Q: The target is a DNA-binding transcriptional regulator of the ArsR family, from Alphaproteobacteria.

Target sequence: MNIQELEKNSENAANFLKLLASGPRLLILCQLVEGEQNVGTLAERTGLRMTTVSQHMALMRAQSVVSTRRDGTTIYYSLASPIVEEVLAVLHKGFCE

Starting minibinder sequence: MSSLAFTFNLIYRAFRRGGDPAIIREKLADARRYARRDGKLHIWRRFARLVRGGRLTEAEHRRALREVAAQ

Predicted structure:
């Protein structure tokens, strides 16, 4: 691995970590461990406002952390990154045991 | 949701995608510790047998979650 590849990989990893460095986003991601959910359900379960949830979902979708499935006028979000699932497992073990 | 339920969900997701057996085994060990703490080892034993035997279905996963949630 040359120096340019190492620098790009570290930058990508740092951007990934910045995306997870948000209490609200971590709460949403933990809810999605159960399965796909729409914004209304996520807002209800997290206690966040729907507009706040929507903003976080847009950020996470842009980085491929979540994906969408449209069913009529409803959009369902789901986890799209096994790396995120592993991070959630580590964080759960460290902070919720 | 409880740590046991949370971990069962992660195991199921990894199982469905054909994930690394070592990662699944590690999560099963974590789940065992949670199940022992919660007095629910009988649920963990059944779940683990299904995972190891390659027989974990969506229906069995949901059953395990319902049993974990029961008082």
């Amino acid at each position: 691995m040359n120096i340019q590849e190492l620098e790009k990989n570290s930058e990508n990893a740092a951007n990934f970590l910045k995306l997870l460095a948000s209490g609200p986003r971590l709460l949403i991601l933990c809810q999605l461990v159960e399965g796909e959910q729409n914004v209304g359900t996520l807002a209800e379960r997290t206690g966040l406002r729907m507009t706040t949830v929507s903003q976080h979902m847009a950020l996470m979708r842009a980085q491929s952390v979540v994906s969408t499935r449209r069913d009529g006028t409803t959009i369902y979000y789901s986890l799209a990154s096994p790396i995120v699932e592993e991070v959630l497992a580590v964080l759960h073990k460290g902070f919720c045991e | 949701m409880s740590s046991l339920a949370f971990t069962f969900n992660l195991i199921y997701r990894a199982f469905r995608r054909g994930g690394d057996p070592a990662i699944i085994r590690e999560k099963l060990a974590d789940a065992r510790r949670y199940a022992r703490r919660d007095g629910k080892l009988h649920i963990w034993r059944r779940f683990a047998r299904l995972v190891r035997g390659g027989r974990l279905t969506e229906a069995e996963h949901r059953r395990a979650l319902r049993e974990v949630a029961a008082q």

A: The structures and outcomes are all computed, so every change in binding is a prediction rather than a measurement.

Q: In the binder's first helix, F6 nestles against the target's C30, V33, L88 and H92. What does F6->M do?

A: It is predicted to impair binding, and the variant has no reliable placement on the target. Methionine is still hydrophobic, but its flexible chain probably fills this patch less well than a broad, rigid ring.

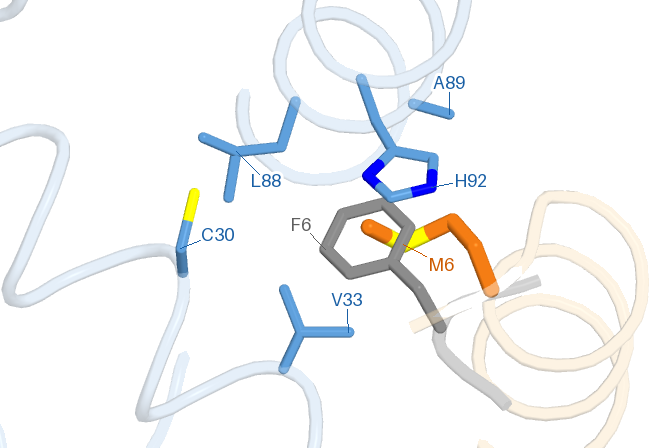
F6->M beside the target's C30, V33, L88, A89 and H92, with the old side chain in gray, the new one in orange and target residues in blue. Here and below, any dashes link polar atoms that lie close in one sampled model; the text counts only contacts that most of the models share.

Q: On the same helix, L10 touches the target's V33 and A89. R13 lies along the target's L79 and E85, hydrogen-bonding to the backbone of L79 and forming a salt bridge with E85. What about L10->H + R13->K?

A: The pair is predicted to impair binding, and the pose becomes uncertain. Histidine brings polarity to a nonpolar contact, while lysine keeps the charge but has less reach and fewer hydrogen-bond donors than arginine. Either edit could be responsible.

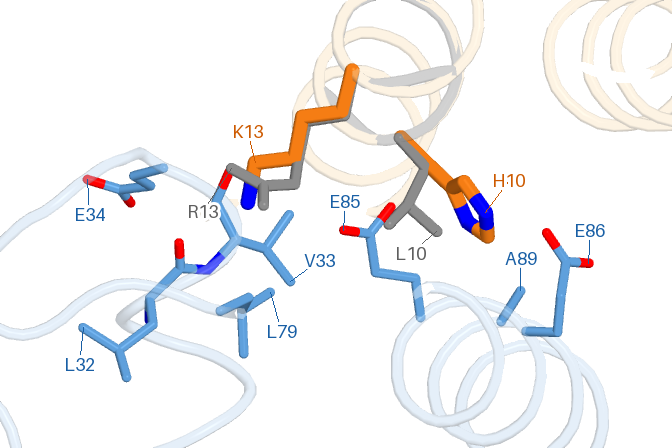
L10->H + R13->K, overlaid on the earlier pose, near the target's V33, L79, E85 and A89.

Q: How does F6->Q fare, replacing the ring that meets the target's C30, V33, L88 and H92?

A: This too is predicted to impair binding, with no dependable pose. A polar amide is a poor match for a largely hydrophobic patch. Since methionine also falls short, the ring's shape probably matters along with its hydrophobicity.

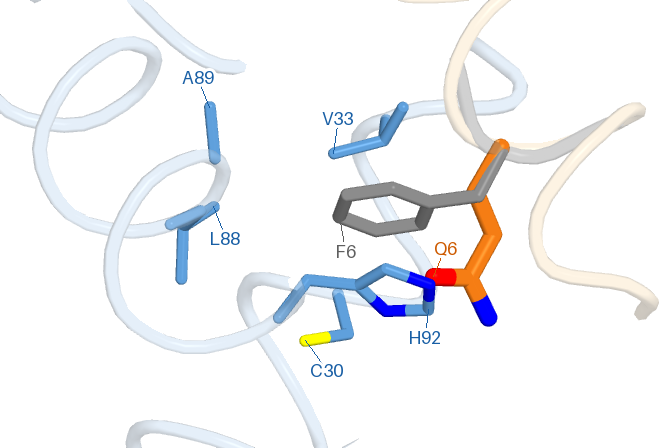
F6->Q, overlaid on the earlier pose, among the target's C30, V33, L88, A89 and H92.

Q: In the binder's second helix, Y34 rests against the target's E97 and hydrogen-bonds to it. What happens with Y34->V?

A: The edit is predicted to improve binding, and this variant becomes the working design. V34 only grazes E97 and the hydrogen bond is gone, so the contacts do not explain the gain. A smaller side chain may let the helices settle more comfortably against the target.

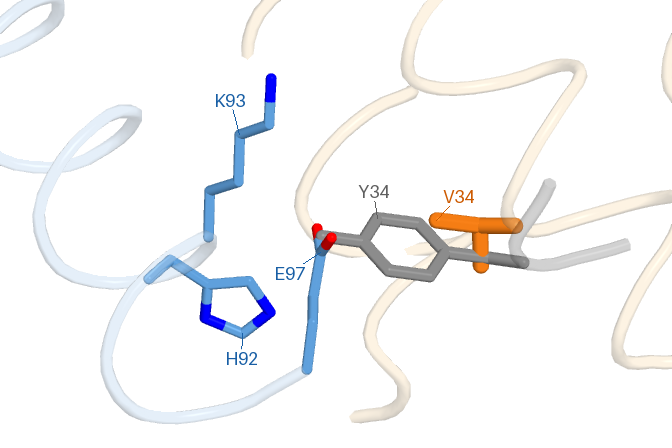
Y34->V near the target's H92, K93 and E97.

Q: R17, in the first helix, touches the target's P82 and makes a salt bridge with E85. What does R17->Y do to the working design?

A: It is predicted to impair binding severely, leaving the binder's position unresolved. Tyrosine could in principle lie against a proline, but it has no positive charge to offer E85, which is the likely cost.

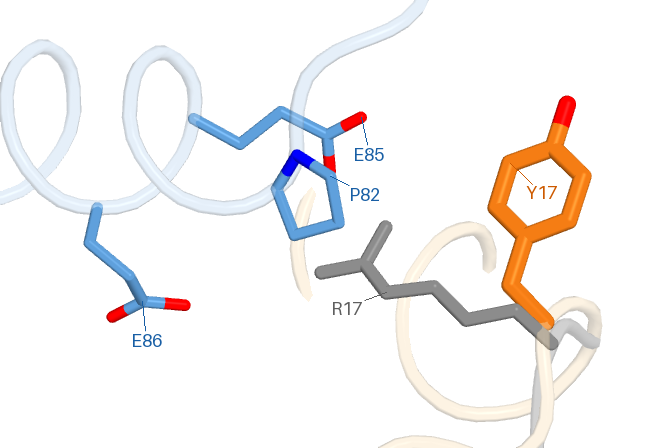
R17->Y, overlaid on the earlier pose, beside the target's P82, E85 and E86.

Q: The binder's L10 now sits against the target's V33, E85 and A89. And L10->W?

A: The substitution is predicted to impair binding greatly, and no trustworthy pose emerges. Tryptophan is hydrophobic but much bulkier than leucine, and it probably crowds a spot where the helix runs close to the target.

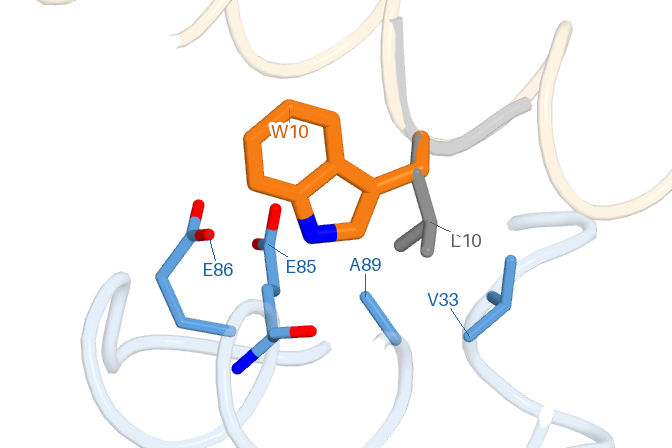
L10->W, overlaid on the earlier pose, near the target's V33, E85, E86 and A89.

Q: What about R17->V, at the arginine that reaches the target's P82 and E85?

A: This is also predicted to impair binding sharply, with the placement in doubt. A large aromatic and a small aliphatic residue both lose here, which points to what neither supplies: a long, positively charged side chain for E85.

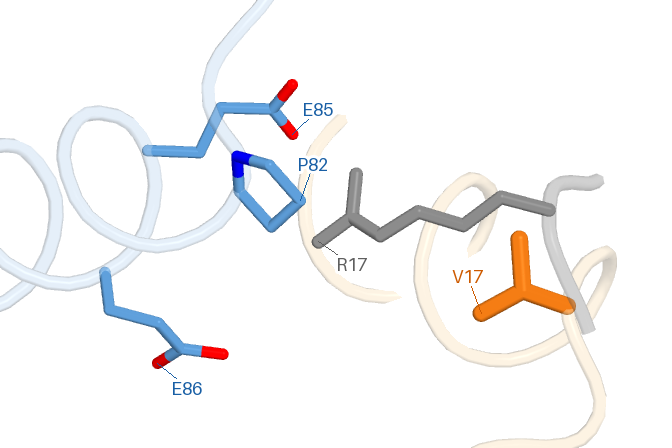
R17->V beside the target's P82, E85 and E86.

Q: D30, on the second helix, forms a salt bridge with the target's K93. What follows from D30->R?

A: The charge reversal is predicted to impair binding, and the complex cannot be modelled with confidence. It presumably turns attraction to K93 into repulsion, where the binder's R33 already brings a positive charge close.

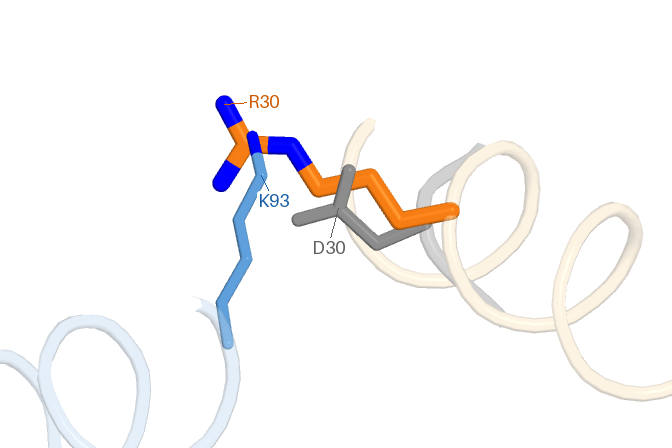
D30->R beside the target's K93.

Q: The binder's R13 bonds to the target's E85 and L79 backbone, and its D30 pairs with the target's K93. How does R13->K + D30->N do?

A: Together they are predicted to impair binding by a wide margin, without a reliable pose. Both edits look conservative, yet asparagine gives up the charge that attracts K93, and lysine may be unable to serve L79 and E85 at once. Their effects cannot be separated.

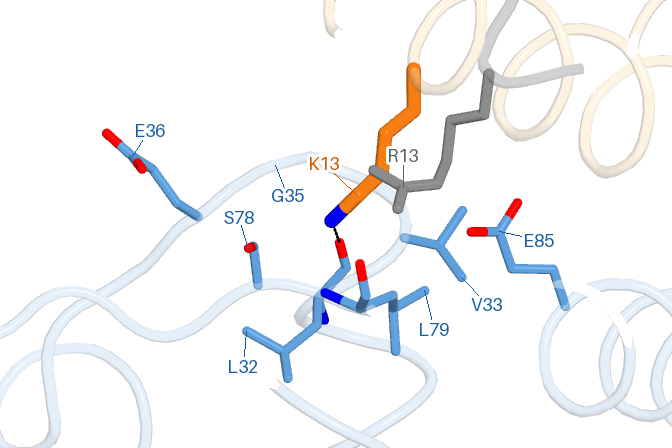
R13->K, one edit of the pair, near the target's L32, V33, L79 and E85.

Q: What of R13->Q + I23->M? R13 has those links to the target's L79 and E85, while the binder's I23 just brushes the target's E86.

A: This variant is predicted to impair binding heavily, and its docking is uncertain. Glutamine cannot form the salt bridge, making position 13 the likelier cause, though I23->M is not tested alone.

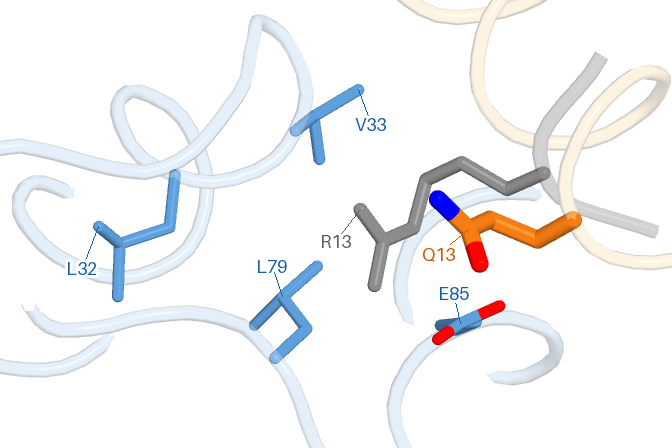
R13->Q, one edit of the pair, near the target's L32, V33, L79 and E85.

Q: Early in the first helix, S3 hydrogen-bonds to the target's H92, and N9 leans on the target's V33. What does S3->F + N9->W give?

A: It is predicted to impair binding substantially, with no clear pose. Phenylalanine removes the hydroxyl that bonds to H92, and both edits put large rings in place of small polar groups. The lost bond, crowding or both may be at work.

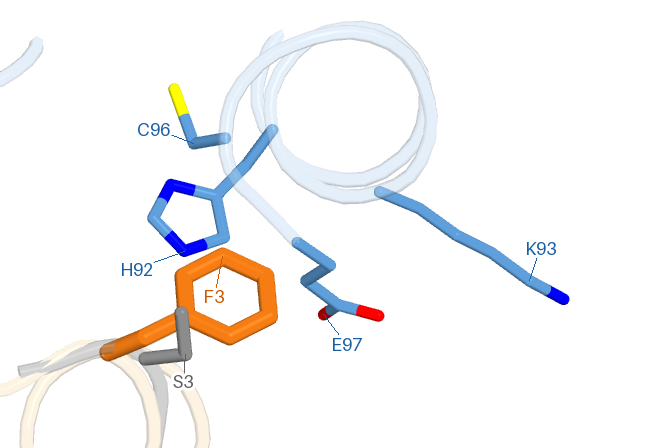
S3->F, one edit of the pair, overlaid on the earlier pose near the target's H92, K93, C96 and E97.

Q: The binder's I23 and R37 make only glancing contact with the target's E86 and E97, respectively. What happens with I23->Y + R37->P?

A: The combination is predicted to impair binding severely, and the arrangement of the two chains is left uncertain. Such light contacts do little to explain it. Proline may distort the second helix, or tyrosine may fit poorly at position 23.

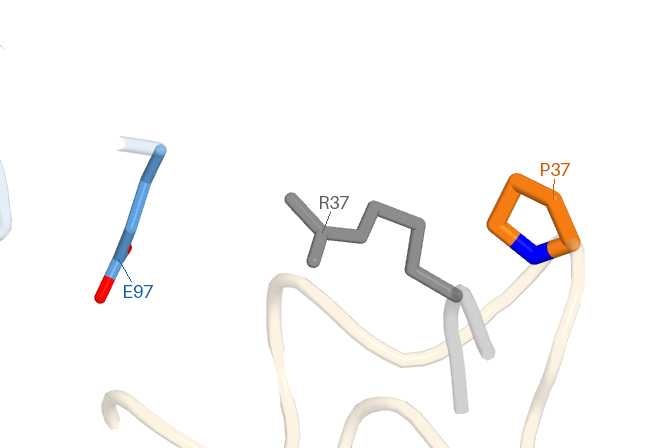
R37->P, one edit of the pair, overlaid on the earlier pose near the target's E97.

Q: L10 meets the target's V33, E85 and A89, and R13 holds the target's L79 and E85. What is the outcome of L10->I + R13->K?

A: These edits are predicted to impair binding greatly, again without a dependable pose. Every variant that replaces R13 has lost ground, suggesting that its guanidinium group matters. Each carries a second edit, however, and isoleucine's different branching could contribute here.

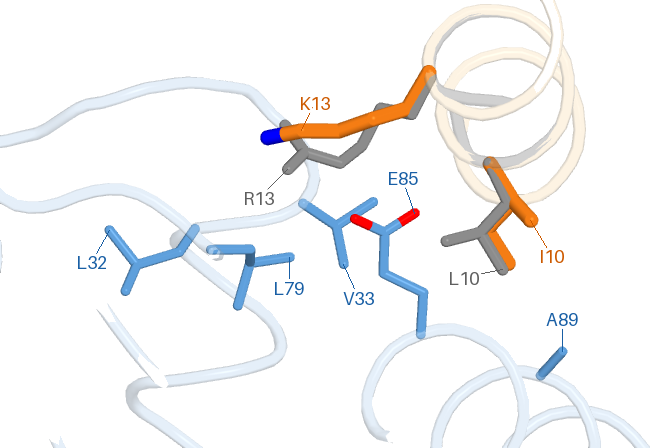
L10->I + R13->K, overlaid on the earlier pose, near the target's V33, L79, E85 and A89.

Q: F6 covers the target's C30, V33, L88 and H92, with L10 one turn along against V33, E85 and A89. What about F6->Q + L10->K?

A: The variant is predicted to impair binding drastically, and no credible pose is found. F6->Q is already unfavorable alone in the starting design. Lysine might reach E85, but the two edits together probably strip the helix of its main hydrophobic contact.

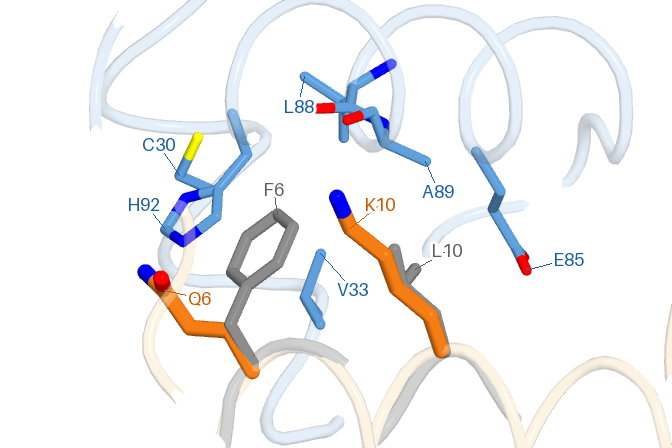
F6->Q + L10->K, overlaid on the earlier pose, among the target's C30, V33, E85, L88, A89 and H92.

Q: How about L10->I + K27->R? L10 touches the target's V33, E85 and A89, and K27, in the second helix, forms a salt bridge with the target's E86.

A: This pair is predicted to improve binding greatly and becomes the working design. I10 keeps the same three neighbors, R27 keeps the salt bridge, and the binder's D30 now also lies snugly against the target's K93.

Arginine may engage E86 with better geometry, and isoleucine may fit more closely, but neither can take the credit alone. Since isoleucine is tolerated here, R13->K looks the more likely cause of the loss with L10->I + R13->K.

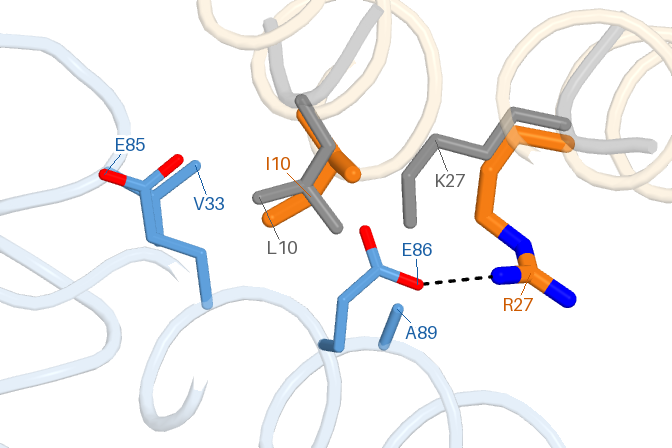
L10->I + K27->R near the target's V33, E85, E86 and A89.

Q: T7, in the first helix, is only just in contact with the target's H92 and E97. What does T7->W do?

A: It is predicted to improve binding, and the edit joins the working design. W7 spreads across the target's A89, H92 and K93 and hydrogen-bonds to E97. The neighboring binder residue F6 gains contact with A89 and loses C30. The indole probably fills space that threonine leaves empty, with its NH available for a polar partner.

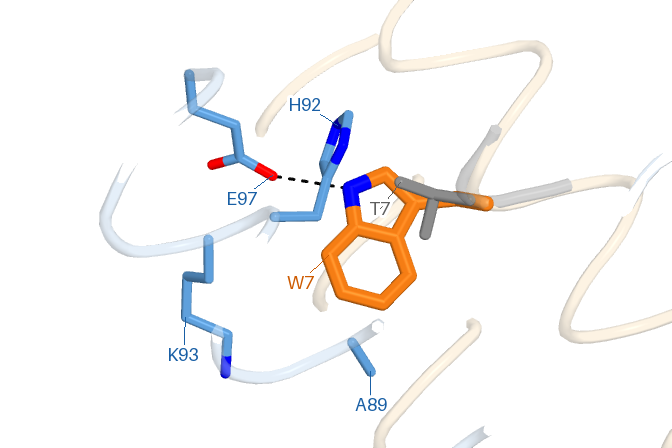
T7->W among the target's A89, H92, K93 and E97.

Q: The binder's N9 rests on the target's V33, and I10 now touches V33 and E85. What comes of N9->K + I10->V?

A: The pair is predicted to impair binding strongly, so the working design stands. K9 now contacts the target's E34 and forms a salt bridge with it, while V10 scarcely reaches V33. Both positions loosen their hold on V33, and the new charge pair apparently cannot compensate. Which edit costs more is unknown.

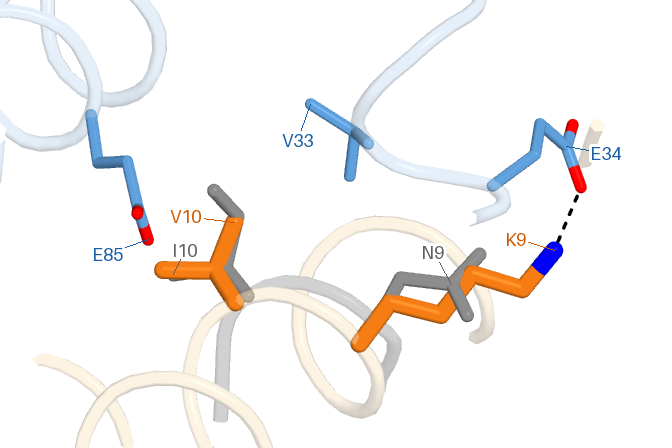
N9->K + I10->V near the target's V33, E34 and E85.

Q: Which design is best overall?

A: It is the one carrying T7->W + L10->I + K27->R + Y34->V. It is predicted to bind far better than the starting design, and its interface is modelled with confidence.

Final sequence: MSSLAFWFNIIYRAFRRGGDPAIIRERLADARRVARRDGKLHIWRRFARLVRGGRLTEAEHRRALREVAAQ

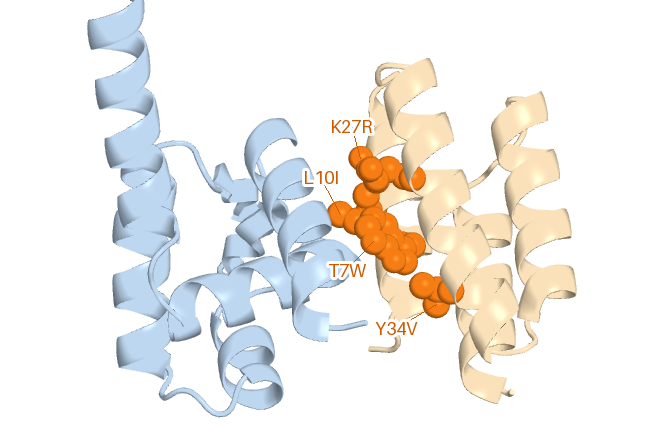
The whole final complex, with the target in pale blue, the binder in pale orange and the side chains that differ from the start as orange spheres.

Q: What does this target want from a binder?

A: The predictions favor a hydrophobic face on the first helix, fitted to the target's V33, L88, A89 and H92. That means an aromatic ring at binder position 6, a tryptophan at 7 that also bonds to the target's E97, and leucine or isoleucine at 10. Small polar residues at 3 and 9 are retained, though they are only tested in paired edits.

Around this face, the predictions favor matched charges. Binder arginines at 13 and 17 serve the target's E85, with R13 also bonding to the L79 backbone. On the second helix, R27 pairs with the target's E86, D30 with K93 and R33 with E97. At 34, the smaller valine is preferred to tyrosine and ends up against E97.

The predictions argue against losing the ring at 6, adding a bulky side chain at 10, removing the charge at 17 or reversing it at 30. Paired edits also caution against replacing R13, making position 10 polar or shorter, putting large rings at 3 and 9, or introducing proline at 37.